Side-chain changes in a minibinder against peptide deformylase

The target was peptide deformylase from Katanobacteria.

Target sequence: MVKKIVTYPNPILALTSQKIDFAKAGSIARLKTLVADMAETINLVKDPPAAGLSAIQIGETVRVLIARDFVYDKDTANAVAVKSYLLVNPKYISLSKEQVADWEGCLSFPNQYGKVLRHKKIKIKYQDDQGAEQRLAASGFLARVIQHELDHLDGITFNTKAIGKLIKGEELDTKLKIAD

Starting minibinder sequence: MSKLEKALKSFEEQVEEDVEKLKKGDYDLLSTMLIEVSRMARKVAKLMLKNDPSEEVIEEVEELAEKLYKYGFDFAGDTLEKALEEVEKKRSQ

Predicted complex (target, then binder):
């Protein structure tokens, strides 16, 4: 089911999300429903296409996020593959010293953008939709998306990490030299 | 050049630059690239619906949409395709 996105300044966004306990009866079935709802919701977002979603953004205070990577596939004429990751109970293992600033948007902040400094490389551990332990080394765009979404799980929204104030898309157009 | 033609030319040039970055594996500013391409597509689409584009512009937009899909800018491609559909609808009325 497609869900309504919770928007700032709704106080739910400031809550710390709770771990999923796979030992509890019904946890896998409830997680399956949540993941379907998150996937349907993120797939409707088109401007720009959403690269991530945390469960708290649809009102579910559990530690679940979806992150997507867009990777040029030099082996095909149709040159970009989308790879989706479901991270349950994610936790950082390591963060690189090197950081990169890039523009971010957020589904919970319509038409607002901020430049945010993120670690270039991360290593994380997490569980899959069956509770099995997984590890991921991510860099660049995927690393940025995961950090953005993991902050949501800790009640941290990207406006608190932006360099300066968030700006509207019209002002961003000027900075990107998009003629009006 | 019309406002639409200037916007289309700027968008085509930006897509060329972005495609070259993707081919080199330069993903460091991919978030900026995705936002920028999306917003430029919306500007072109808005101008198409406002200004009744020539057949030459329509053909250029069609070619650009195909390129956008090829390089994974699916939302931007969809934005242009929707504008093309609306222009066709207006012309058949």

All structures and binding outcomes described here were computed, and none was measured.

The first mutant carried K43L, in the binder's second helix, where Lys43 had rested against target Ala179 and Asp180 and hydrogen-bonded to the Ala179 backbone. The change was computed to be neutral, so the starting design remained the incumbent, the best design so far. Leucine only grazed target Ile178, Ala179 and Asp180, suggesting that the lysine's contacts had contributed little.

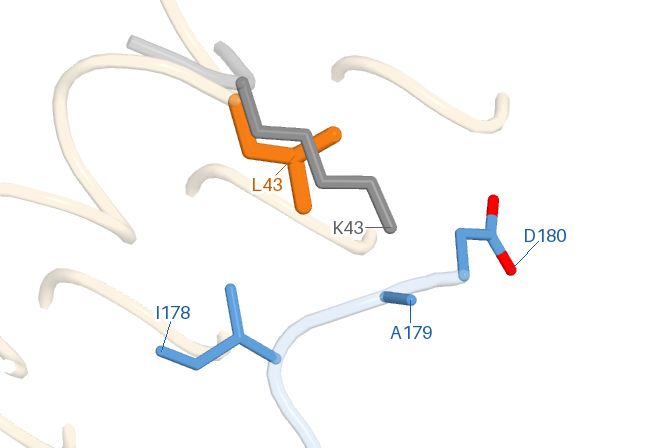
K43L beside target Ile178, Ala179 and Asp180, with the old side chain gray, the new one orange and target residues blue. Dashes in these pictures mark polar contacts in a single prediction; the text follows the consensus of the predictions, so the two can differ.

The next mutant combined L30Q+K70S+K82E. Binder Leu30 had lain against target Phe141, Lys70 had skimmed target Asn78 to Val80, and Lys82 had lacked a lasting partner. The combination was predicted to strengthen binding and became the incumbent. Gln30 retained the contact with target Phe141 and hydrogen-bonded to the Phe70 backbone, while Glu82 formed a salt bridge with target Lys46. Binder Ser70 and Tyr71 paired backbone to backbone with target Ala79 and Val80. These polar links probably helped, although no single change could be credited.

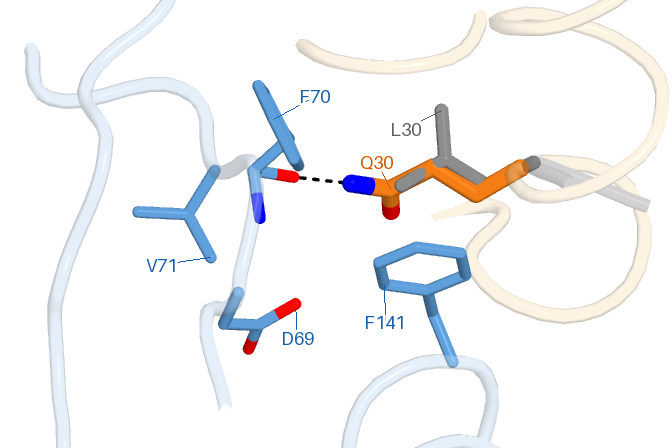
L30Q with target Asp69, Phe70, Val71 and Phe141.

In Y27Q+S31R+Y71S, binder Tyr27 had only brushed the target, and Tyr71 had bonded to the backbone of target Val80. Binder Ser31 had nestled against target Asp102 and Phe141, with hydrogen bonds to Asp102 and the Trp103 backbone. This mutant was computed to be highly unfavorable and was discarded. It could not be placed reliably on the target. Arginine may have been too large for the serine's niche, but the other changes could also have been responsible.

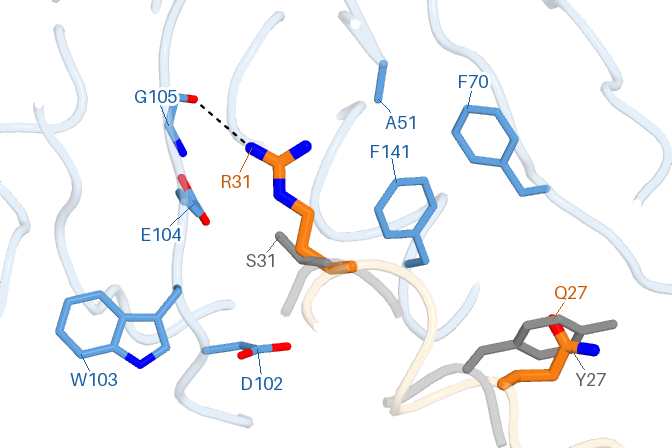
S31R and Y27Q with target residues including Phe70, Asp102, Trp103 and Phe141.

Q30L+S38A+S70K restored two starting residues and replaced binder Ser38, which had hydrogen-bonded to target Asp47 and touched Pro48. Binder Gln30 and Ser70 had bonded to the target backbone at Phe70 and Ala79. The changes were predicted to weaken binding, and the incumbent stood. Leu30, Ala38 and Lys70 met target Phe141, Pro49 and Asn78, respectively, without those hydrogen bonds, and binder Tyr71 lost its bond to target Val80. Simple packing apparently could not replace the polar links.

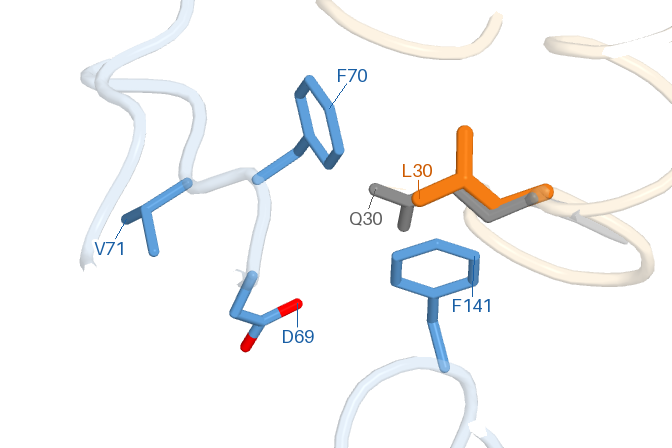
Q30L with target Asp69, Phe70, Val71 and Phe141.

L34Q altered a second-helix leucine that had sat against target Phe70 and Phe141. It was predicted to destabilize the complex and was not kept. Gln34 made only glancing contact with target Pro49 and Phe70, and binder Gln30 lost its bond to the latter's backbone. A polar amide was probably a poor partner for these aromatic rings.

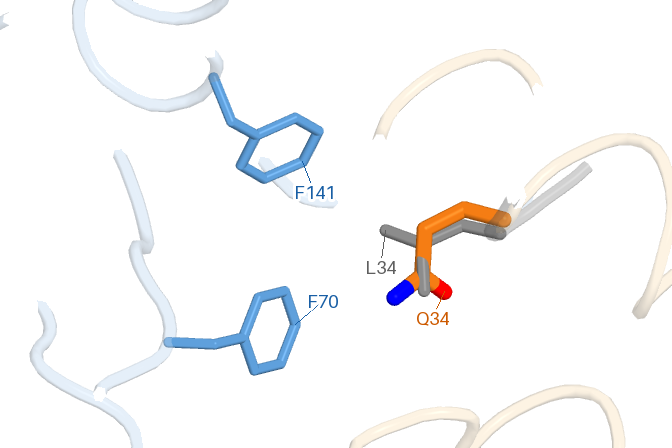
L34Q beside target Phe70 and Phe141.

L29G removed a side chain from the loop before the binder's second helix, where Leu29 had scarcely reached target Asp102. The change was computed to be favorable and was carried forward. Gly29 had equally little contact, so the contacts did not explain the gain. Glycine's wider range of backbone angles may have eased the entry into the helix.

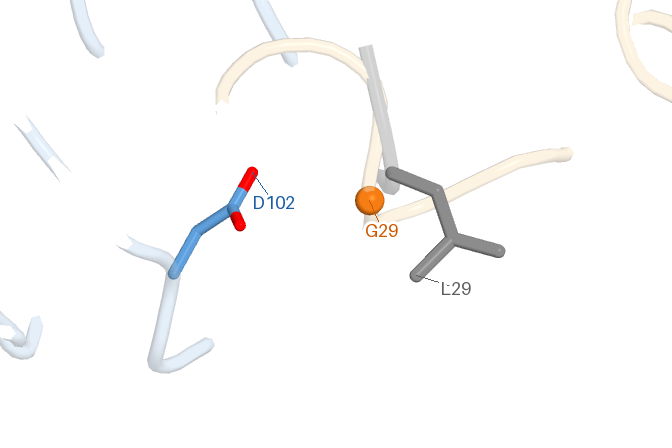
L29G near target Asp102.

D28V+G29T+K43I followed. Binder Asp28 had touched target Val100 and formed a salt bridge with Lys120, Gly29 had grazed target Asp102, and Lys43 had bonded to the backbone of target Ile178. Together the changes were predicted to weaken binding greatly, and none was retained. All three new residues made only marginal contact. Since leucine had been tolerated at position 43, the lost salt bridge or glycine seemed the likelier cause, although neither was tested alone here.

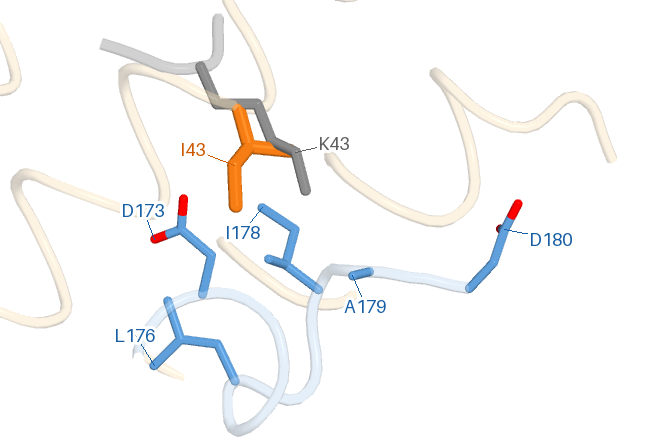
K43I with target Asp173, Leu176, Ile178, Ala179 and Asp180.

E36R reversed the charge of a second-helix residue lying against target Leu176 and Ile178. Predicted to stabilize the complex, this mutant became the incumbent. Arg36 kept the same partners. Elsewhere, binder Ser38 and Phe75 gained contact with target Pro48, and Arg42 gained a hydrogen bond to the backbone of target Asp47, while some nearby packing was lost. A positive charge may have suited the acidic end of the target, around Asp173 and Asp180, although Arg36 formed no salt bridge.

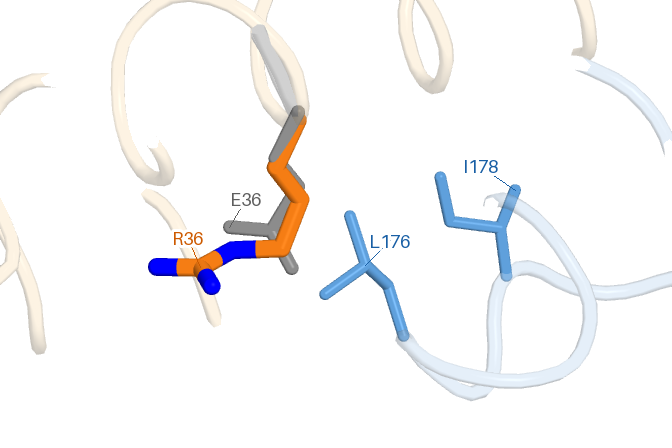
E36R against target Leu176 and Ile178.

S38A was then made alone, removing the hydroxyl from a serine that had bonded to target Asp47 and touched Pro48. The change was computed to be unfavorable, and serine stayed. Ala38 still met target Pro48, but the hydrogen bond was gone and binder Phe75 lost contact with that proline. The hydroxyl therefore seemed to help secure this target loop.

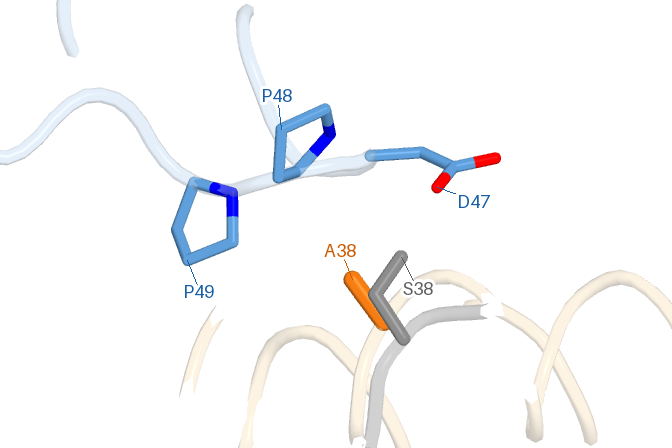
S38A beside target Asp47, Pro48 and Pro49.

Q30Y replaced the binder glutamine that had bonded to the backbone of target Phe70, touched Phe141 and, through its own backbone, bonded to Asp102. The change was predicted to destabilize the complex severely and was dropped. Tyr30 lay against target Phe70 and Phe141 and kept the Asp102 bond, but lost the bond to Phe70. Binder Asp26 and Asp28 also lost their salt bridges with target Lys120, suggesting that the bulky ring displaced the preceding loop.

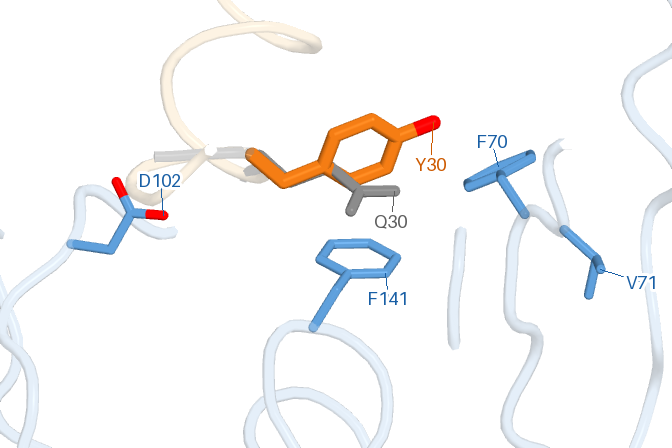
Q30Y with target Phe70, Val71, Asp102 and Phe141.

K43T changed a lysine that, in the incumbent, touched only target Asp180. Predicted binding was essentially unchanged, and the incumbent was retained. Thr43 leaned on target Ile178 and Ala179 instead. As with leucine, the result implied that this position did not need a positive charge.

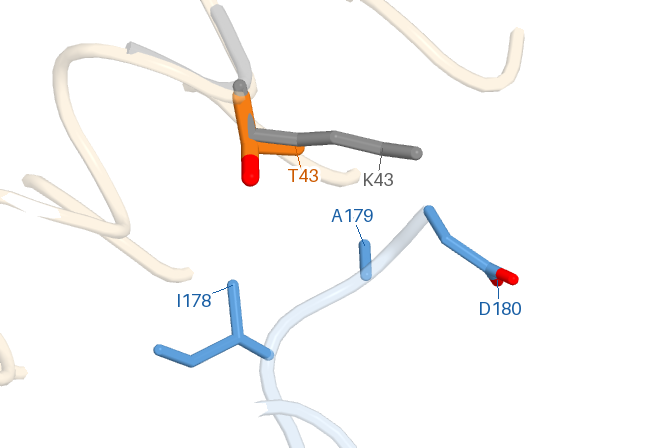
K43T beside target Ile178, Ala179 and Asp180.

T32N lay near the start of the second helix. Binder Thr32 had bonded to target Asp102 through both backbone and side chain, bonded to the Trp103 backbone, and touched Trp103 and Leu176. The change was computed to be strongly unfavorable and was rejected. Asn32 retained only hydrogen bonding to target Asp102, while binder Ser31 lost its backbone bond to that residue. Threonine's compact pairing of hydroxyl and methyl groups probably gave a fit that the longer amide could not reproduce.

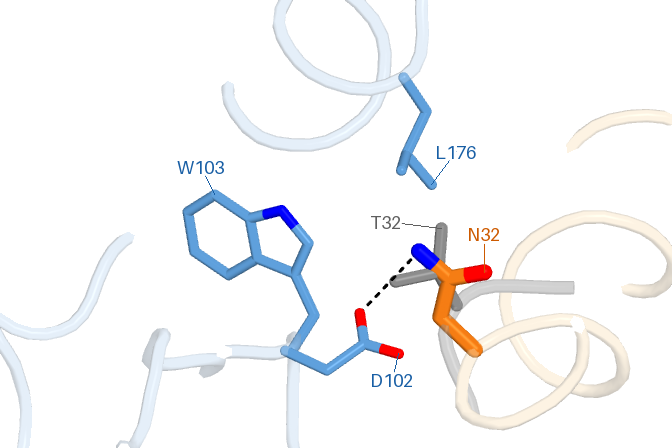
T32N with target Asp102, Trp103 and Leu176.

R39N shortened a second-helix arginine that had lain along target Gly169 and Asp173, bonding to the backbone of the former and forming a salt bridge with the latter. It was predicted to weaken binding sharply, so arginine stayed. Asn39 hydrogen-bonded to target Asp173 and touched Ile178, but the salt bridge and the Gly169 bond disappeared. The site appeared to need arginine's reach, its charge, or both.

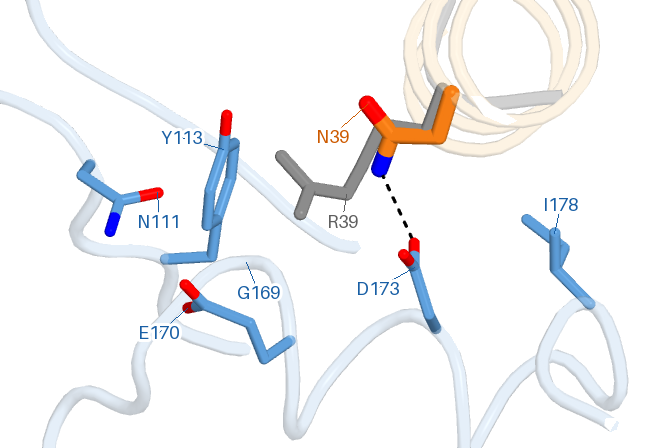
R39N with target residues including Gly169, Asp173 and Ile178.

F75L was made in the binder's fourth helix, where Phe75 had covered target Pro48 and Pro49. This change was predicted to destabilize the complex greatly and was set aside. Leu75 reached only target Pro49, and binder Ser38 shifted toward that proline, losing its hydrogen bond to target Asp47. Aromatic faces stack well against proline rings, which may explain why leucine's hydrophobicity was insufficient.

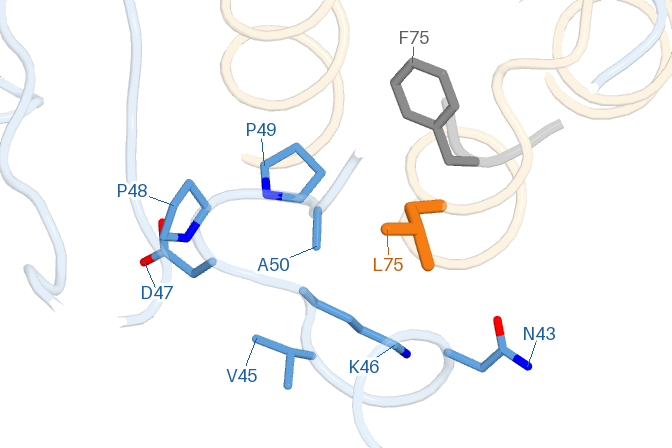
F75L beside target residues including Lys46, Asp47, Pro48 and Pro49.

Q30N+I35L+R39M spanned much of the second helix. Binder Gln30 had engaged target Phe70, Asp102 and Phe141; Ile35 had rested on target Trp103, Glu104 and Tyr113; and Arg39 had held target Gly169 and Asp173. The set was computed to be very unfavorable and was not adopted. Asn30 hardly reached target Asp102, Leu35 met target Pro48, Tyr113 and Leu172, and Met39 touched target Leu172, Asp173 and Ile178 without polar bonds. Lost bonds at positions 30 and 39 were a plausible cause, consistent with the single mutants there, while the effect of I35L remained unresolved.

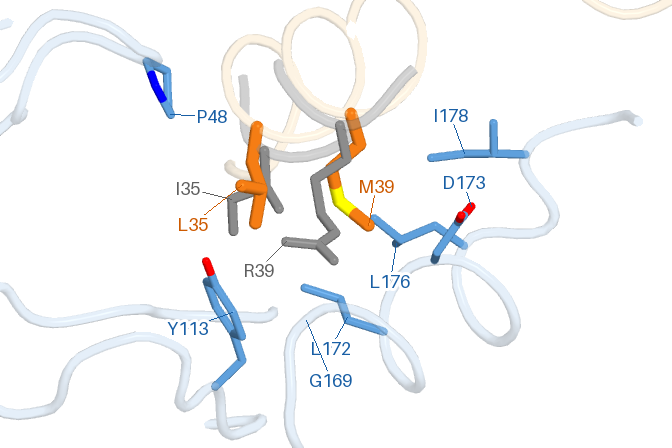
R39M and I35L with target residues including Pro48, Tyr113, Leu172 and Asp173.

E59K reversed a charge in the binder's third helix, where Glu59 had no persistent contact with the target. The change was computed to make little difference, leaving the incumbent in place. Lys59 also found no partner, and although binder Arg36 lost contact with target Leu176, position 59 was probably too remote to matter.

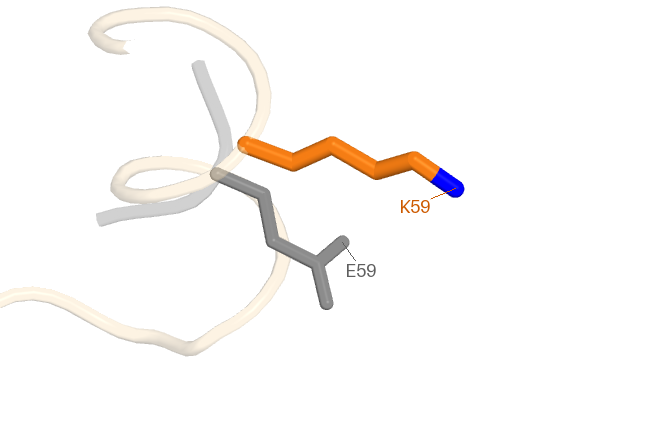
E59K, with no target residue near enough to be drawn.

The best design overall was thus the incumbent established by E36R, carrying L29G+L30Q+E36R+K70S+K82E. Together these changes were predicted to strengthen binding greatly over the start, and the interface was modelled with confidence.

Final sequence: MSKLEKALKSFEEQVEEDVEKLKKGDYDGQSTMLIRVSRMARKVAKLMLKNDPSEEVIEEVEELAEKLYSYGFDFAGDTLEEALEEVEKKRSQ

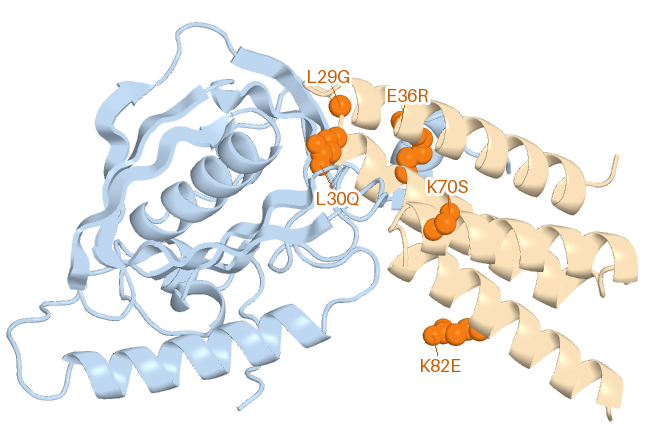
The final complex, with the target pale blue, the binder pale orange and side chains that differ from the start shown as orange spheres.

The predictions favored an interface carried by the binder's second helix. At its start, they preferred glutamine at position 30 to reach the backbone of target Phe70, and threonine at 32 to fit target Asp102 and Trp103. Further along, they favored hydrophobic Leu34 against target Phe70 and Phe141, arginine over glutamate at 36, the Ser38 hydroxyl toward target Asp47, and long, positive Arg39 toward target Gly169 and Asp173. Outside this helix, they preferred glycine at 29 and aromatic Phe75 over target Pro48 and Pro49.

Support for small Ser31, for acidic Asp28 facing target Lys120, and for binder Ser70 and Glu82 came only from combined changes, while positions 43 and 59 tolerated the single changes tried. The predictions argued against a bulky ring at binder position 30, an amide at 32, 34 or 39, a smaller aliphatic residue at 75, and trading the helix's central hydrogen bonds and salt bridges for packing alone.